The starting design was an antibody Fv of 223 residues that sat across a helical face and the neighboring loops of a response regulatory domain-containing protein from Alphaproteobacteria. All complexes described here were modeled, and their binding outcomes were predicted rather than measured.

Target sequence: MLVVEDELFVAMLVEDLLSDLGCEVVGPAASASEAVRLAERESFDLALLDVNLGDGETSFRTAEILRERGVAFAFVTGYGDQGVRPDLRDAPIVSKPIDPRQLARVIDRIGNG

Starting design: VH: QVQLQESGPGLVKPSETLSLTCTVSGFSISNSYLHWVRQAPGKGLEWLGVINSDGRTDYNTPFTSRLTISVDTSKNQFSLKLSSVTAADTAVYYCARYLKGVILHWGQGTLVTVSS VL: EIVLTQSPDFQSVTPKEKVTITCRASQSVLDYLHWYQQKPDQSPKLLIKHATILLSGIPSRFSGSGSGTDFTLTINSLEAEDAATYYCQQNMQSPPTFGQGTKLEIK

Computed backbone of the complex, before any changes:
């Protein structure tokens, strides 16, 4: 699973939660440019994308690439779908702070799609 | 066996920089997260920050202007520098390894006294 | 930041008694609440992770319960070696924080 998260503490928590669910982590990528590079060049089945990457950067370009590749993804946000570009709001959202049970349900949903 | 050992000067003068090294063994430093925690004499535990093997850090807010945590993977070492110290920075300093959701393996701790 | 408040701050106890220590979080930490033991002049030792999961090698007289904002560490039939300071710790969000500690002494 590709993970895109610029906050080290959140990335650390996400890695642990994904490991408990039997997922291997690609990344975590901390910037939009690193995330795009991984999305174009690496092999993975699913992705988890923090919406805000700092300095006004977002994960929306990464989401576009994944959609073109047919890779399912979910967003992570503290603001629900208001921070998600309208054409991307069909993707599932995981709210911060991350609930392990919610994350497991979202991953199961996008993995079955 | 996982081991972490803090080292550095036990006495630092006010306004100078406190500098510590954590030497690790028994685990791969790759994809590792290492925390620094301190404890003033007779007081509770205070988290200072975390670093990963790539050198990315997250610091506790009161320390963001004075704290630098770094890693040297070739030496299996993590370092802490705290600038402009005062007597309030007198504490036992711990490095600790994060594993599978928890801060699990702790060093012995080293006392640093800030005094003239 | 999330404040953890332990109760009591201090307790003097007789061996073989049941001891209960509480930890209250200023907001929900789900099950991201962990318990540490610290004996004099030693580093902290993890006893219980995720509120209820006892670490390997920790005596079965230790147990944890709770979720959300209210958590309890229980020592069933206290032993003399359990004289220590106990801390709860949350790592749901940065900064991770510790409770102020509960010191247990043997009468």
């Amino acid at each position: 699973m590709l993970v895109v998260e610029d906050e080290l503490f959140v990335a650390m928590l996400v890695e642990d939660l994904l490991s408990d669910l039997g997922c291997e982590v690609v990344g975590p990528a901390a910037s939009a440019s690193e995330a795009v590079r991984l999305a174009e060049r690496e092999s993975f089945d699913l992705a988890l994308l923090d919406v805000n990457l700092g300095d006004g950067e977002t994960s929306f370009r990464t989401a576009e690439i994944l959609r073109e590749r047919g890779v399912a993804f979910a967003f992570v946000t503290g603001y629900g779908d208001q921070g998600v570009r309208p054409d991307l709001r069909d993707a599932p959202i995981v709210s911060k702070p991350i609930d392990p049970r919610q994350l497991a349900r979202v991953i199961d949903r996008i993995g079955n799609g | 066996q996982v081991q972490l050992q803090e080292s550095g000067p036990g006495l630092v003068k006010p306004s100078e920089t406190l500098s510590l090294t954590c030497t690790v063994s028994g685990f791969s430093i790759s994809n590792s997260y290492l925390h620094w925690v301190r404890q003033a004499p007779g007081k509770g535990l205070e988290w200072l920050g975390v670093i990963n093997s790539d050198g990315r850090t997250d610091y506790n807010t009161p320390f963001t202007s004075r704290l630098t945590i770094s890693v040297d993977t070739s030496k299996n070492q993590f370092s802490l520098k705290l600038s402009s110290v005062t007597a309030a920075d007198t504490a036992v300093y711990y490095c600790a390894r994060y594993l599978k959701g928890v801060i699990l393996h702790w060093g012995q701790g080293t006392l640093v006294t800030v005094s003239s | 930041e999330i404040v953890l408040t332990q109760s009591p701050d201090f307790q003097s106890v007789t061996p073989k008694e049941k001891v209960t220590i509480t930890c209250r979080a200023s907001q929900s930490v789900l099950d991201y609440l962990h318990w540490y033991q610290q004996k004099p002049d030693q580093s902290p030792k993890l006893l219980i992770k995720h509120a209820t999961i006892l670490l390997s090698g920790i005596p079965s007289r230790f147990s944890g319960s709770g979720s959300g904002t209210d958590f309890t560490l229980t020592i069933n039939s206290l032993e003399a070696e359990d004289a220590a300071t106990y801390y709860c710790q949350q790592n749901m969000q940065s900064p991770p924080t510790f409770g102020q500690g509960t010191k247990l002494e043997i009468k």

Binder residues carry the prefix HC (heavy chain) or LC (light chain), and unprefixed residues belong to the target. Numbering is sequential along each chain and follows no antibody scheme.

HC Tyr33 lay against Leu8, Met12 and Glu15 and hydrogen-bonded to Glu15. HC His35 and HC Tyr98 also met Met12, while HC Tyr98 and the backbone of HC Gly101 bonded to Asp16. HC Asn52 and HC Arg56 covered Leu8, the arginine also reaching Ala30 and the Asp6 backbone. LC Ser94 and LC Pro96 rested on Phe9, LC Met92 on Pro97, LC Leu30 on Asp99, and LC Tyr32 on Leu13 and Pro100. Each variant was built on and compared with the best design so far, termed the parent.

Carrying LC proline 96 to valine, the binder formed a predicted interaction that roughly matched the parent's. Both small nonpolar side chains rested on Phe9 from CDR-L3. LC Tyr32 gained a hydrogen bond to the Ile98 backbone without evident benefit, and the proline was kept.

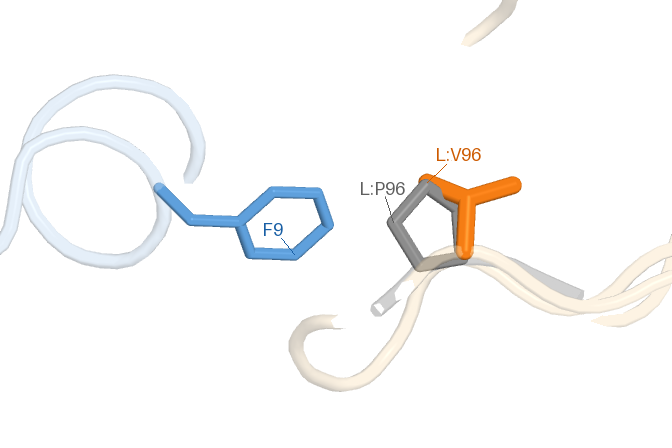
LC proline 96 to valine is shown beside Phe9, with the old side chain gray, the new one orange and the target blue. Here and below, any dashes link polar atoms that lie close in one sampled model; a bond that most other predictions lack is treated as absent in the text.

Combining HC tyrosine 33 to asparagine, HC arginine 56 to tyrosine and LC proline 96 to tyrosine was a large loss for predicted binding. The original residues had covered Leu8, Phe9, Met12 and Glu15, so much of the helical contact was altered at once. The variant could not be placed reliably on the target, leaving its contacts unknown, and it was discarded.

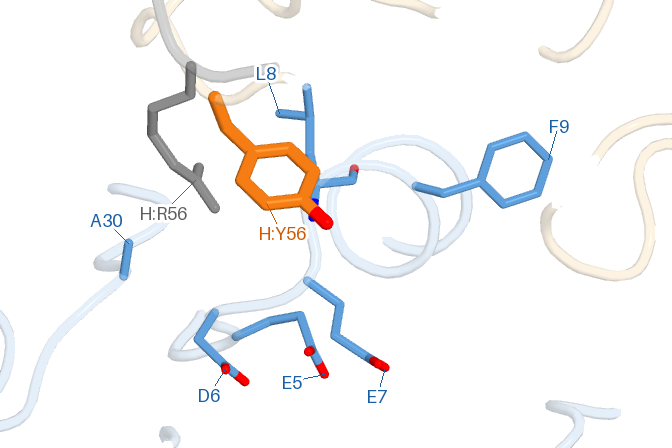
HC arginine 56 to tyrosine is overlaid on the parent's pose near Asp6, Leu8 and Ala30.

With LC aspartate 31 to glutamate and LC asparagine 91 to leucine, computed affinity came out ahead of the parent's. The asparagine in CDR-L3 had only grazed Phe9 and Leu13, whereas leucine settled against the Phe9 ring, a suitable partner for a nonpolar side chain. In CDR-L1, the longer glutamate just reached Arg101, where aspartate had lacked a stable contact. LC Leu30 also gained Pro97, and LC Tyr32 bonded to the Ile98 backbone. Both replacements were carried forward, their separate contributions unresolved.

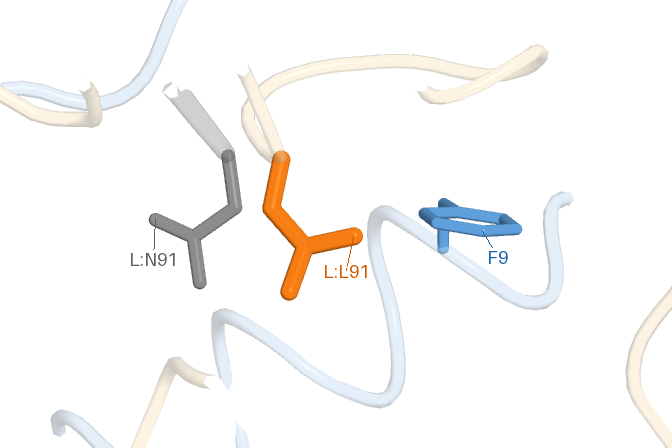
LC asparagine 91 to leucine is shown beside Phe9.

Introducing HC tyrosine 98 to phenylalanine raised predicted binding. This CDR-H3 residue gave up its hydrogen bond to Asp16 but stayed against Met12 and Asp16 and added Leu13, while LC Glu31 formed a salt bridge with Arg101. Fitting the ring among nonpolar neighbors was apparently worth more than the hydroxyl's bond. This variant became the parent.

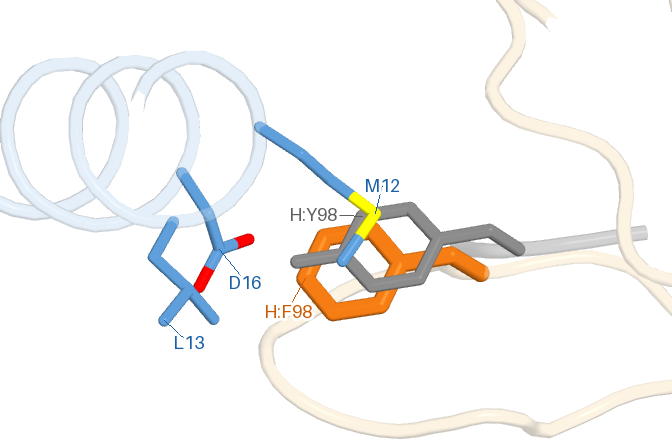
HC tyrosine 98 to phenylalanine is shown with Met12, Leu13 and Asp16.

When it came to LC leucine 33 to phenylalanine, LC leucine 91 to glycine and LC proline 96 to methionine, modeled binding got better. Glycine largely surrendered the leucine's contact with Phe9, methionine maintained the proline's, and LC position 33 engaged the target steadily in neither form. LC Glu31 picked up Pro100, and LC Tyr32 picked up Leu13. Glycine may have made room for the longer methionine, although no replacement was isolated. All three passed into the parent.

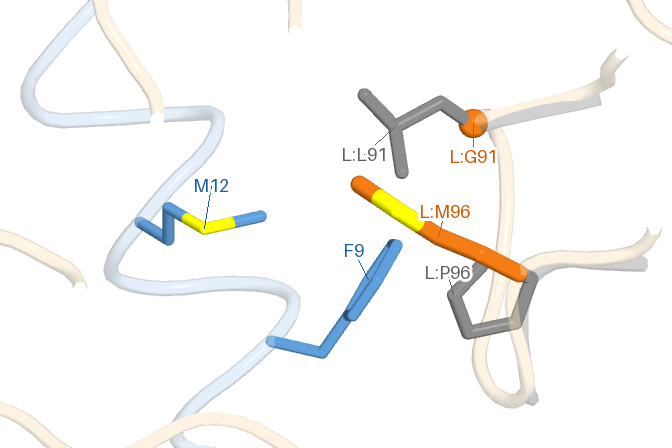
LC leucine 91 to glycine and LC proline 96 to methionine are shown with Phe9 and Met12.

Bearing LC methionine 96 to phenylalanine, the binder was predicted to interact far more weakly than the parent. The ring reached Met12 as well as Phe9, but LC Glu31 lost Pro100. A rigid aromatic group probably fitted poorly where flexible methionine could adapt, and methionine was retained.

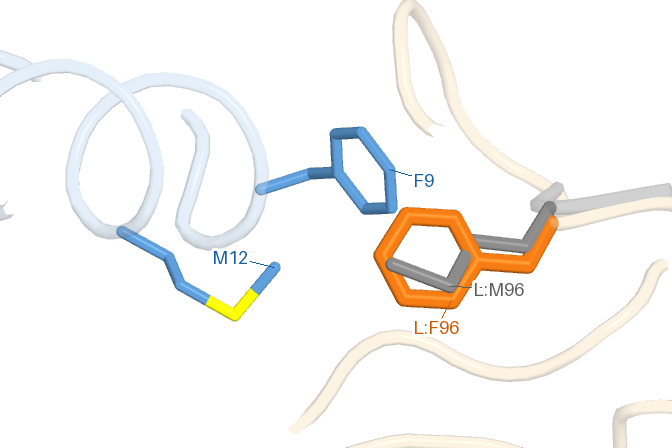
LC methionine 96 to phenylalanine is shown with Phe9 and Met12.

Pairing HC tyrosine 33 to asparagine with LC leucine 30 to methionine was a heavy loss for computed binding. The short asparagine in CDR-H1 kept only Met12, forfeiting Leu8 and Glu15 along with the hydrogen bond. Methionine preserved the leucine's contacts and added Ile98, though LC Glu31 lost Pro100. The missing tyrosine seemed the likelier cause, and neither replacement was kept.

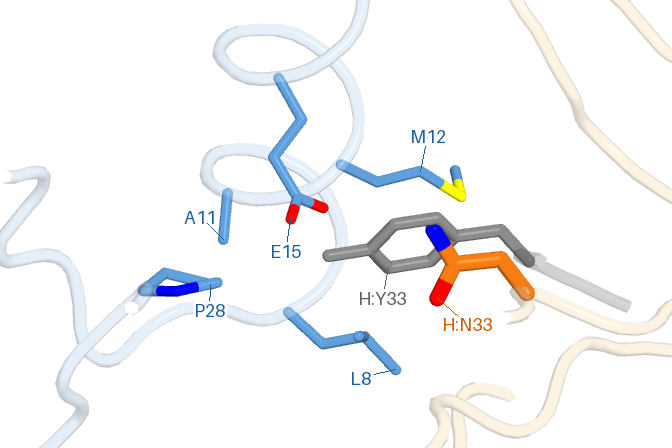
HC tyrosine 33 to asparagine is shown near Leu8, Met12 and Glu15.

The predicted affinity of the variant with HC histidine 35 to arginine, HC arginine 56 to glutamine and LC serine 94 to arginine came out far behind. Close contacts with Met12, with Leu8 and Ala30, and with Phe9, respectively, all became marginal. Although HC Lys100 found Glu15 and Ser19, both it and HC Gly101 lost the backbone bonds they had made to Asp16 in the parent. Long charged side chains plausibly suited this nonpolar patch badly, and the parent stood.

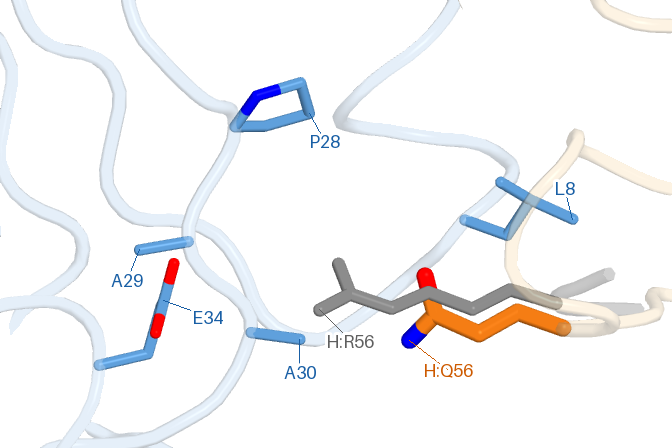
HC arginine 56 to glutamine is shown near Leu8, Ala30 and Glu34.

Introducing HC histidine 35 to phenylalanine, HC phenylalanine 98 to tyrosine and LC glutamate 31 to isoleucine lowered expected binding. HC Phe35 still met Met12, and LC Ile31 held Pro100 while removing a negative charge near Asp99. The restored tyrosine, however, contacted only Met12, losing Leu13 and Asp16. This agreed with the earlier preference for phenylalanine without proving it the cause, and the variant was dropped.

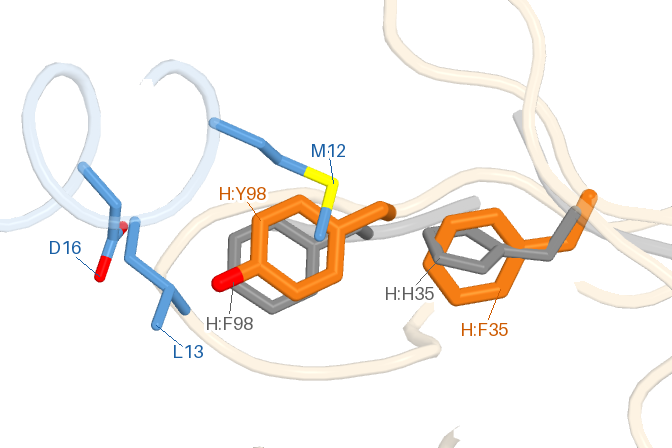
HC phenylalanine 98 to tyrosine and HC histidine 35 to phenylalanine are shown with Met12, Leu13 and Asp16.

As for HC arginine 56 to histidine, HC glycine 101 to arginine and LC glutamate 31 to methionine, predicted binding got much worse. Histidine in CDR-H2 only brushed Leu8 and Ala30, and methionine let go of Pro100. HC Arg101 leaned on Asp16 without the glycine's backbone hydrogen bond, suggesting that an opposite charge could not substitute for loop geometry. None was adopted.

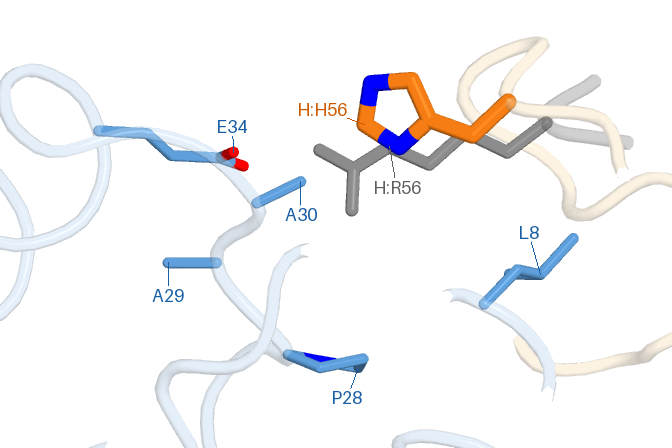
HC arginine 56 to histidine is shown near Leu8, Ala30 and Glu34.

Carrying HC histidine 35 to tryptophan, LC tyrosine 32 to tryptophan and LC methionine 92 to isoleucine, the binder formed a far weaker modeled interaction. LC Trp32 kept the Ile98 bond and extended to Leu17, LC Ile92 stayed on Pro97, and LC Lys49 gained a salt bridge with Asp20. Yet HC Trp35 scarcely met Met12, HC Phe98 lost Leu13, and the CDR-H3 backbone released Asp16. Added bulk may have displaced the heavy chain, and the parent was retained.

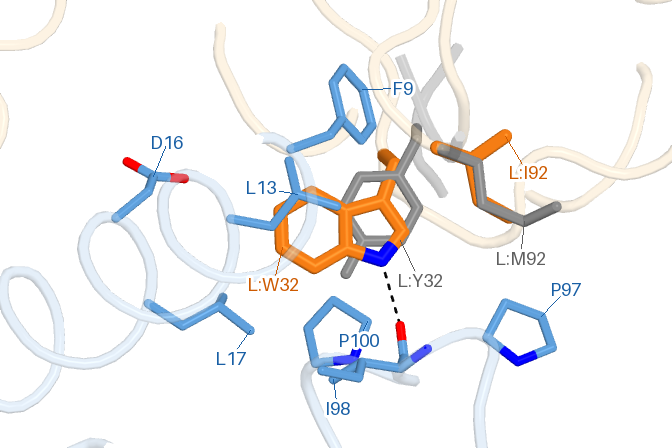
LC tyrosine 32 to tryptophan and LC methionine 92 to isoleucine are shown near Leu13, Leu17, Pro97, Ile98 and Pro100.

The replacement of LC methionine 92 to phenylalanine was a loss for predicted binding. Either side chain lay on Pro97, but with the ring present, LC Leu30 no longer did. The broader residue may have crowded out its neighbor, and methionine stayed.

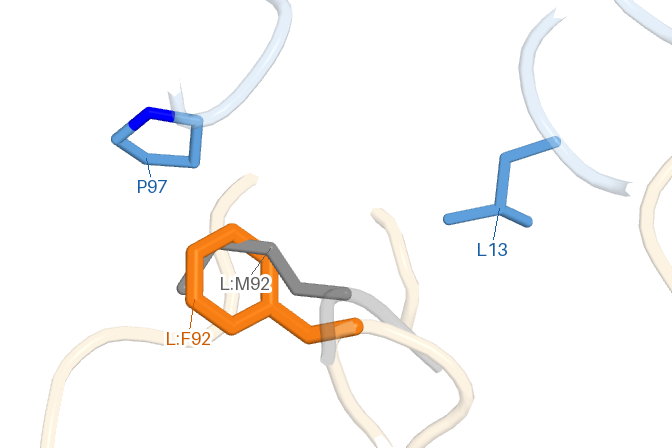
LC methionine 92 to phenylalanine is shown with Leu13 and Pro97.

The computed affinity of the LC leucine 30 to isoleucine variant came out about even with the parent's. Both isomers contacted Pro97 and Asp99, so branching seemed to matter little against this loop. Leucine remained in place.

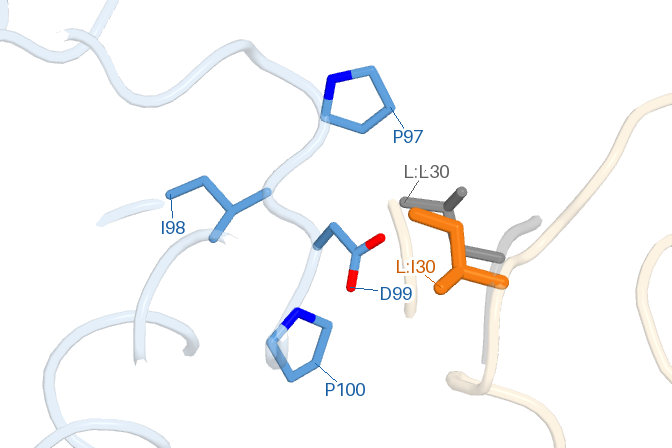
LC leucine 30 to isoleucine is shown beside Pro97, Ile98, Asp99 and Pro100.

Introducing HC phenylalanine 98 to leucine, LC leucine 30 to tryptophan and LC tyrosine 32 to phenylalanine sharply lowered predicted binding. HC Leu98 kept only a glancing contact with Met12, and the CDR-H3 backbone bonds to Asp16 disappeared. LC Trp30 traded Pro97 for Pro100, while LC Phe32 reached Leu17 but had no hydroxyl to bond with Ile98. Losses on both chains probably contributed, and the variant was set aside.

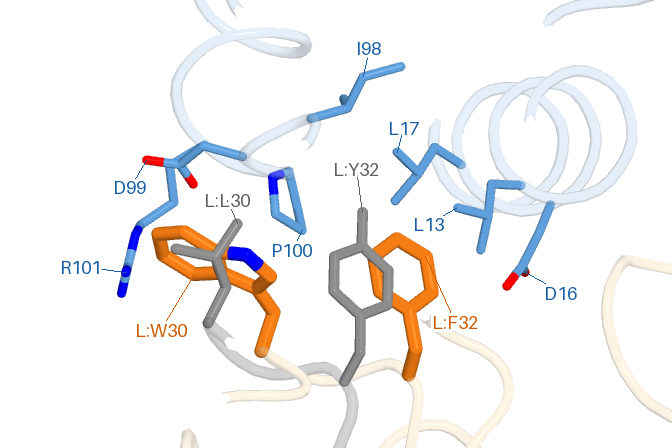
LC tyrosine 32 to phenylalanine and LC leucine 30 to tryptophan are shown near Leu13, Leu17, Ile98, Asp99 and Pro100.

With HC phenylalanine 98 to arginine and LC methionine 96 to isoleucine, modeled binding got worse. Arginine kept Met12 and formed a salt bridge with Asp16, but it abandoned Leu13, and HC Lys100 lost its backbone bond to Asp16. Isoleucine still rested on Phe9. The ion pair apparently failed to repay these losses, though isoleucine may have shared the blame. Neither was carried forward.

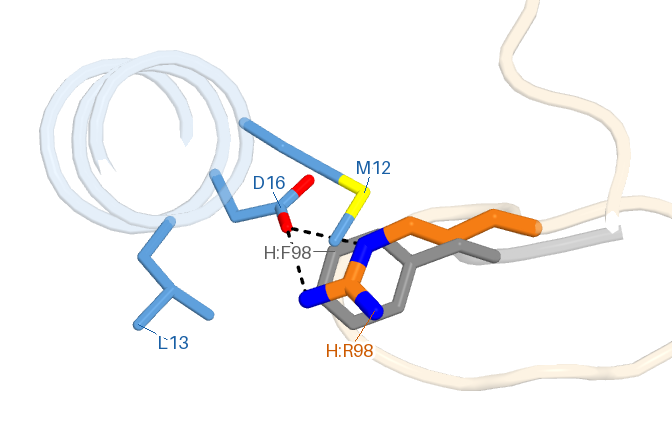
HC phenylalanine 98 to arginine is shown with Met12, Leu13 and Asp16.

Bearing LC glutamate 31 to asparagine, the binder had a predicted interaction about equal to the parent's. The neutral amide removed the like charge near Asp99 but only skimmed Pro100, and LC Leu30 lost Asp99. Reduced repulsion may have balanced reduced contact, and glutamate was kept.

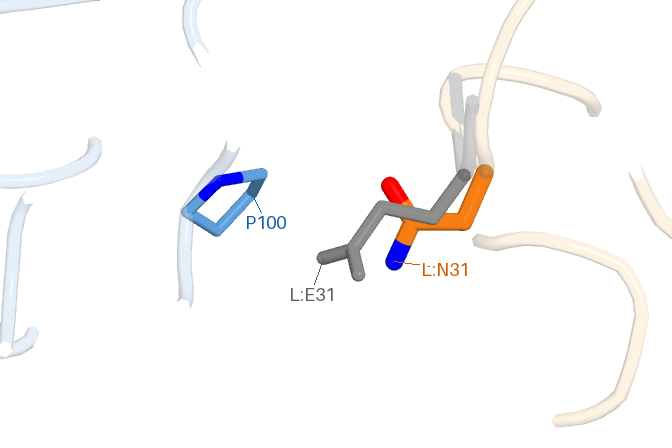
LC glutamate 31 to asparagine is shown beside Pro100.

Changing HC histidine 35 to tyrosine was a large loss for computed binding. This CDR-H1 position still met Met12, but HC Phe98 came away from Leu13 and Asp16, and HC Lys100 lost its bond to Asp16. The larger ring probably disturbed the seating of CDR-H3, and histidine was retained.

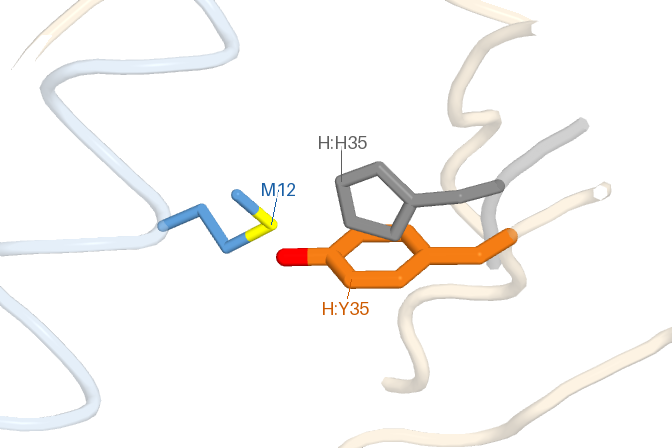
HC histidine 35 to tyrosine is shown beside Met12.

The best design overall therefore carried HC tyrosine 98 to phenylalanine, LC aspartate 31 to glutamate, LC leucine 33 to phenylalanine, LC asparagine 91 to glycine and LC proline 96 to methionine. It was predicted to bind far better than the starting design, with a confidently modeled interface.

Final design: VH: QVQLQESGPGLVKPSETLSLTCTVSGFSISNSYLHWVRQAPGKGLEWLGVINSDGRTDYNTPFTSRLTISVDTSKNQFSLKLSSVTAADTAVYYCARFLKGVILHWGQGTLVTVSS VL: EIVLTQSPDFQSVTPKEKVTITCRASQSVLEYFHWYQQKPDQSPKLLIKHATILLSGIPSRFSGSGSGTDFTLTINSLEAEDAATYYCQQGMQSPMTFGQGTKLEIK

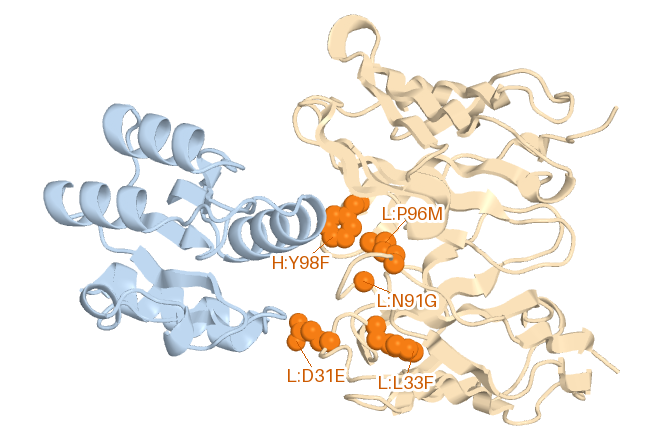
The final complex is shown with the target pale blue, the binder pale orange and the side chains that differ from the start as orange spheres.

Taken together, the predictions favored close-fitting, largely nonpolar coverage of Leu8, Phe9, Met12 and Leu13, bordered by hydrogen bonds to Glu15, Asp16 and the Ile98 backbone. On the heavy chain, this meant the ring and hydroxyl of HC Tyr33, the compact HC His35, the long HC Arg56, the plain aromatic ring of HC Phe98, and a backbone at HC Lys100 and HC Gly101 able to reach Asp16. On the light chain, it meant LC Tyr32 against Leu13 and Ile98, leucine or isoleucine at LC position 30, and flexible LC Met92 and LC Met96 against Pro97 and Phe9, accompanied by LC Gly91 and LC Phe33. LC position 31 accepted glutamate or asparagine. Several of these preferences rested only on combined replacements. The clearest predicted penalties came from larger aromatic residues at HC position 35 and LC positions 92 and 96, and variants that gained a salt bridge while loosening CDR-H3 were also disfavored.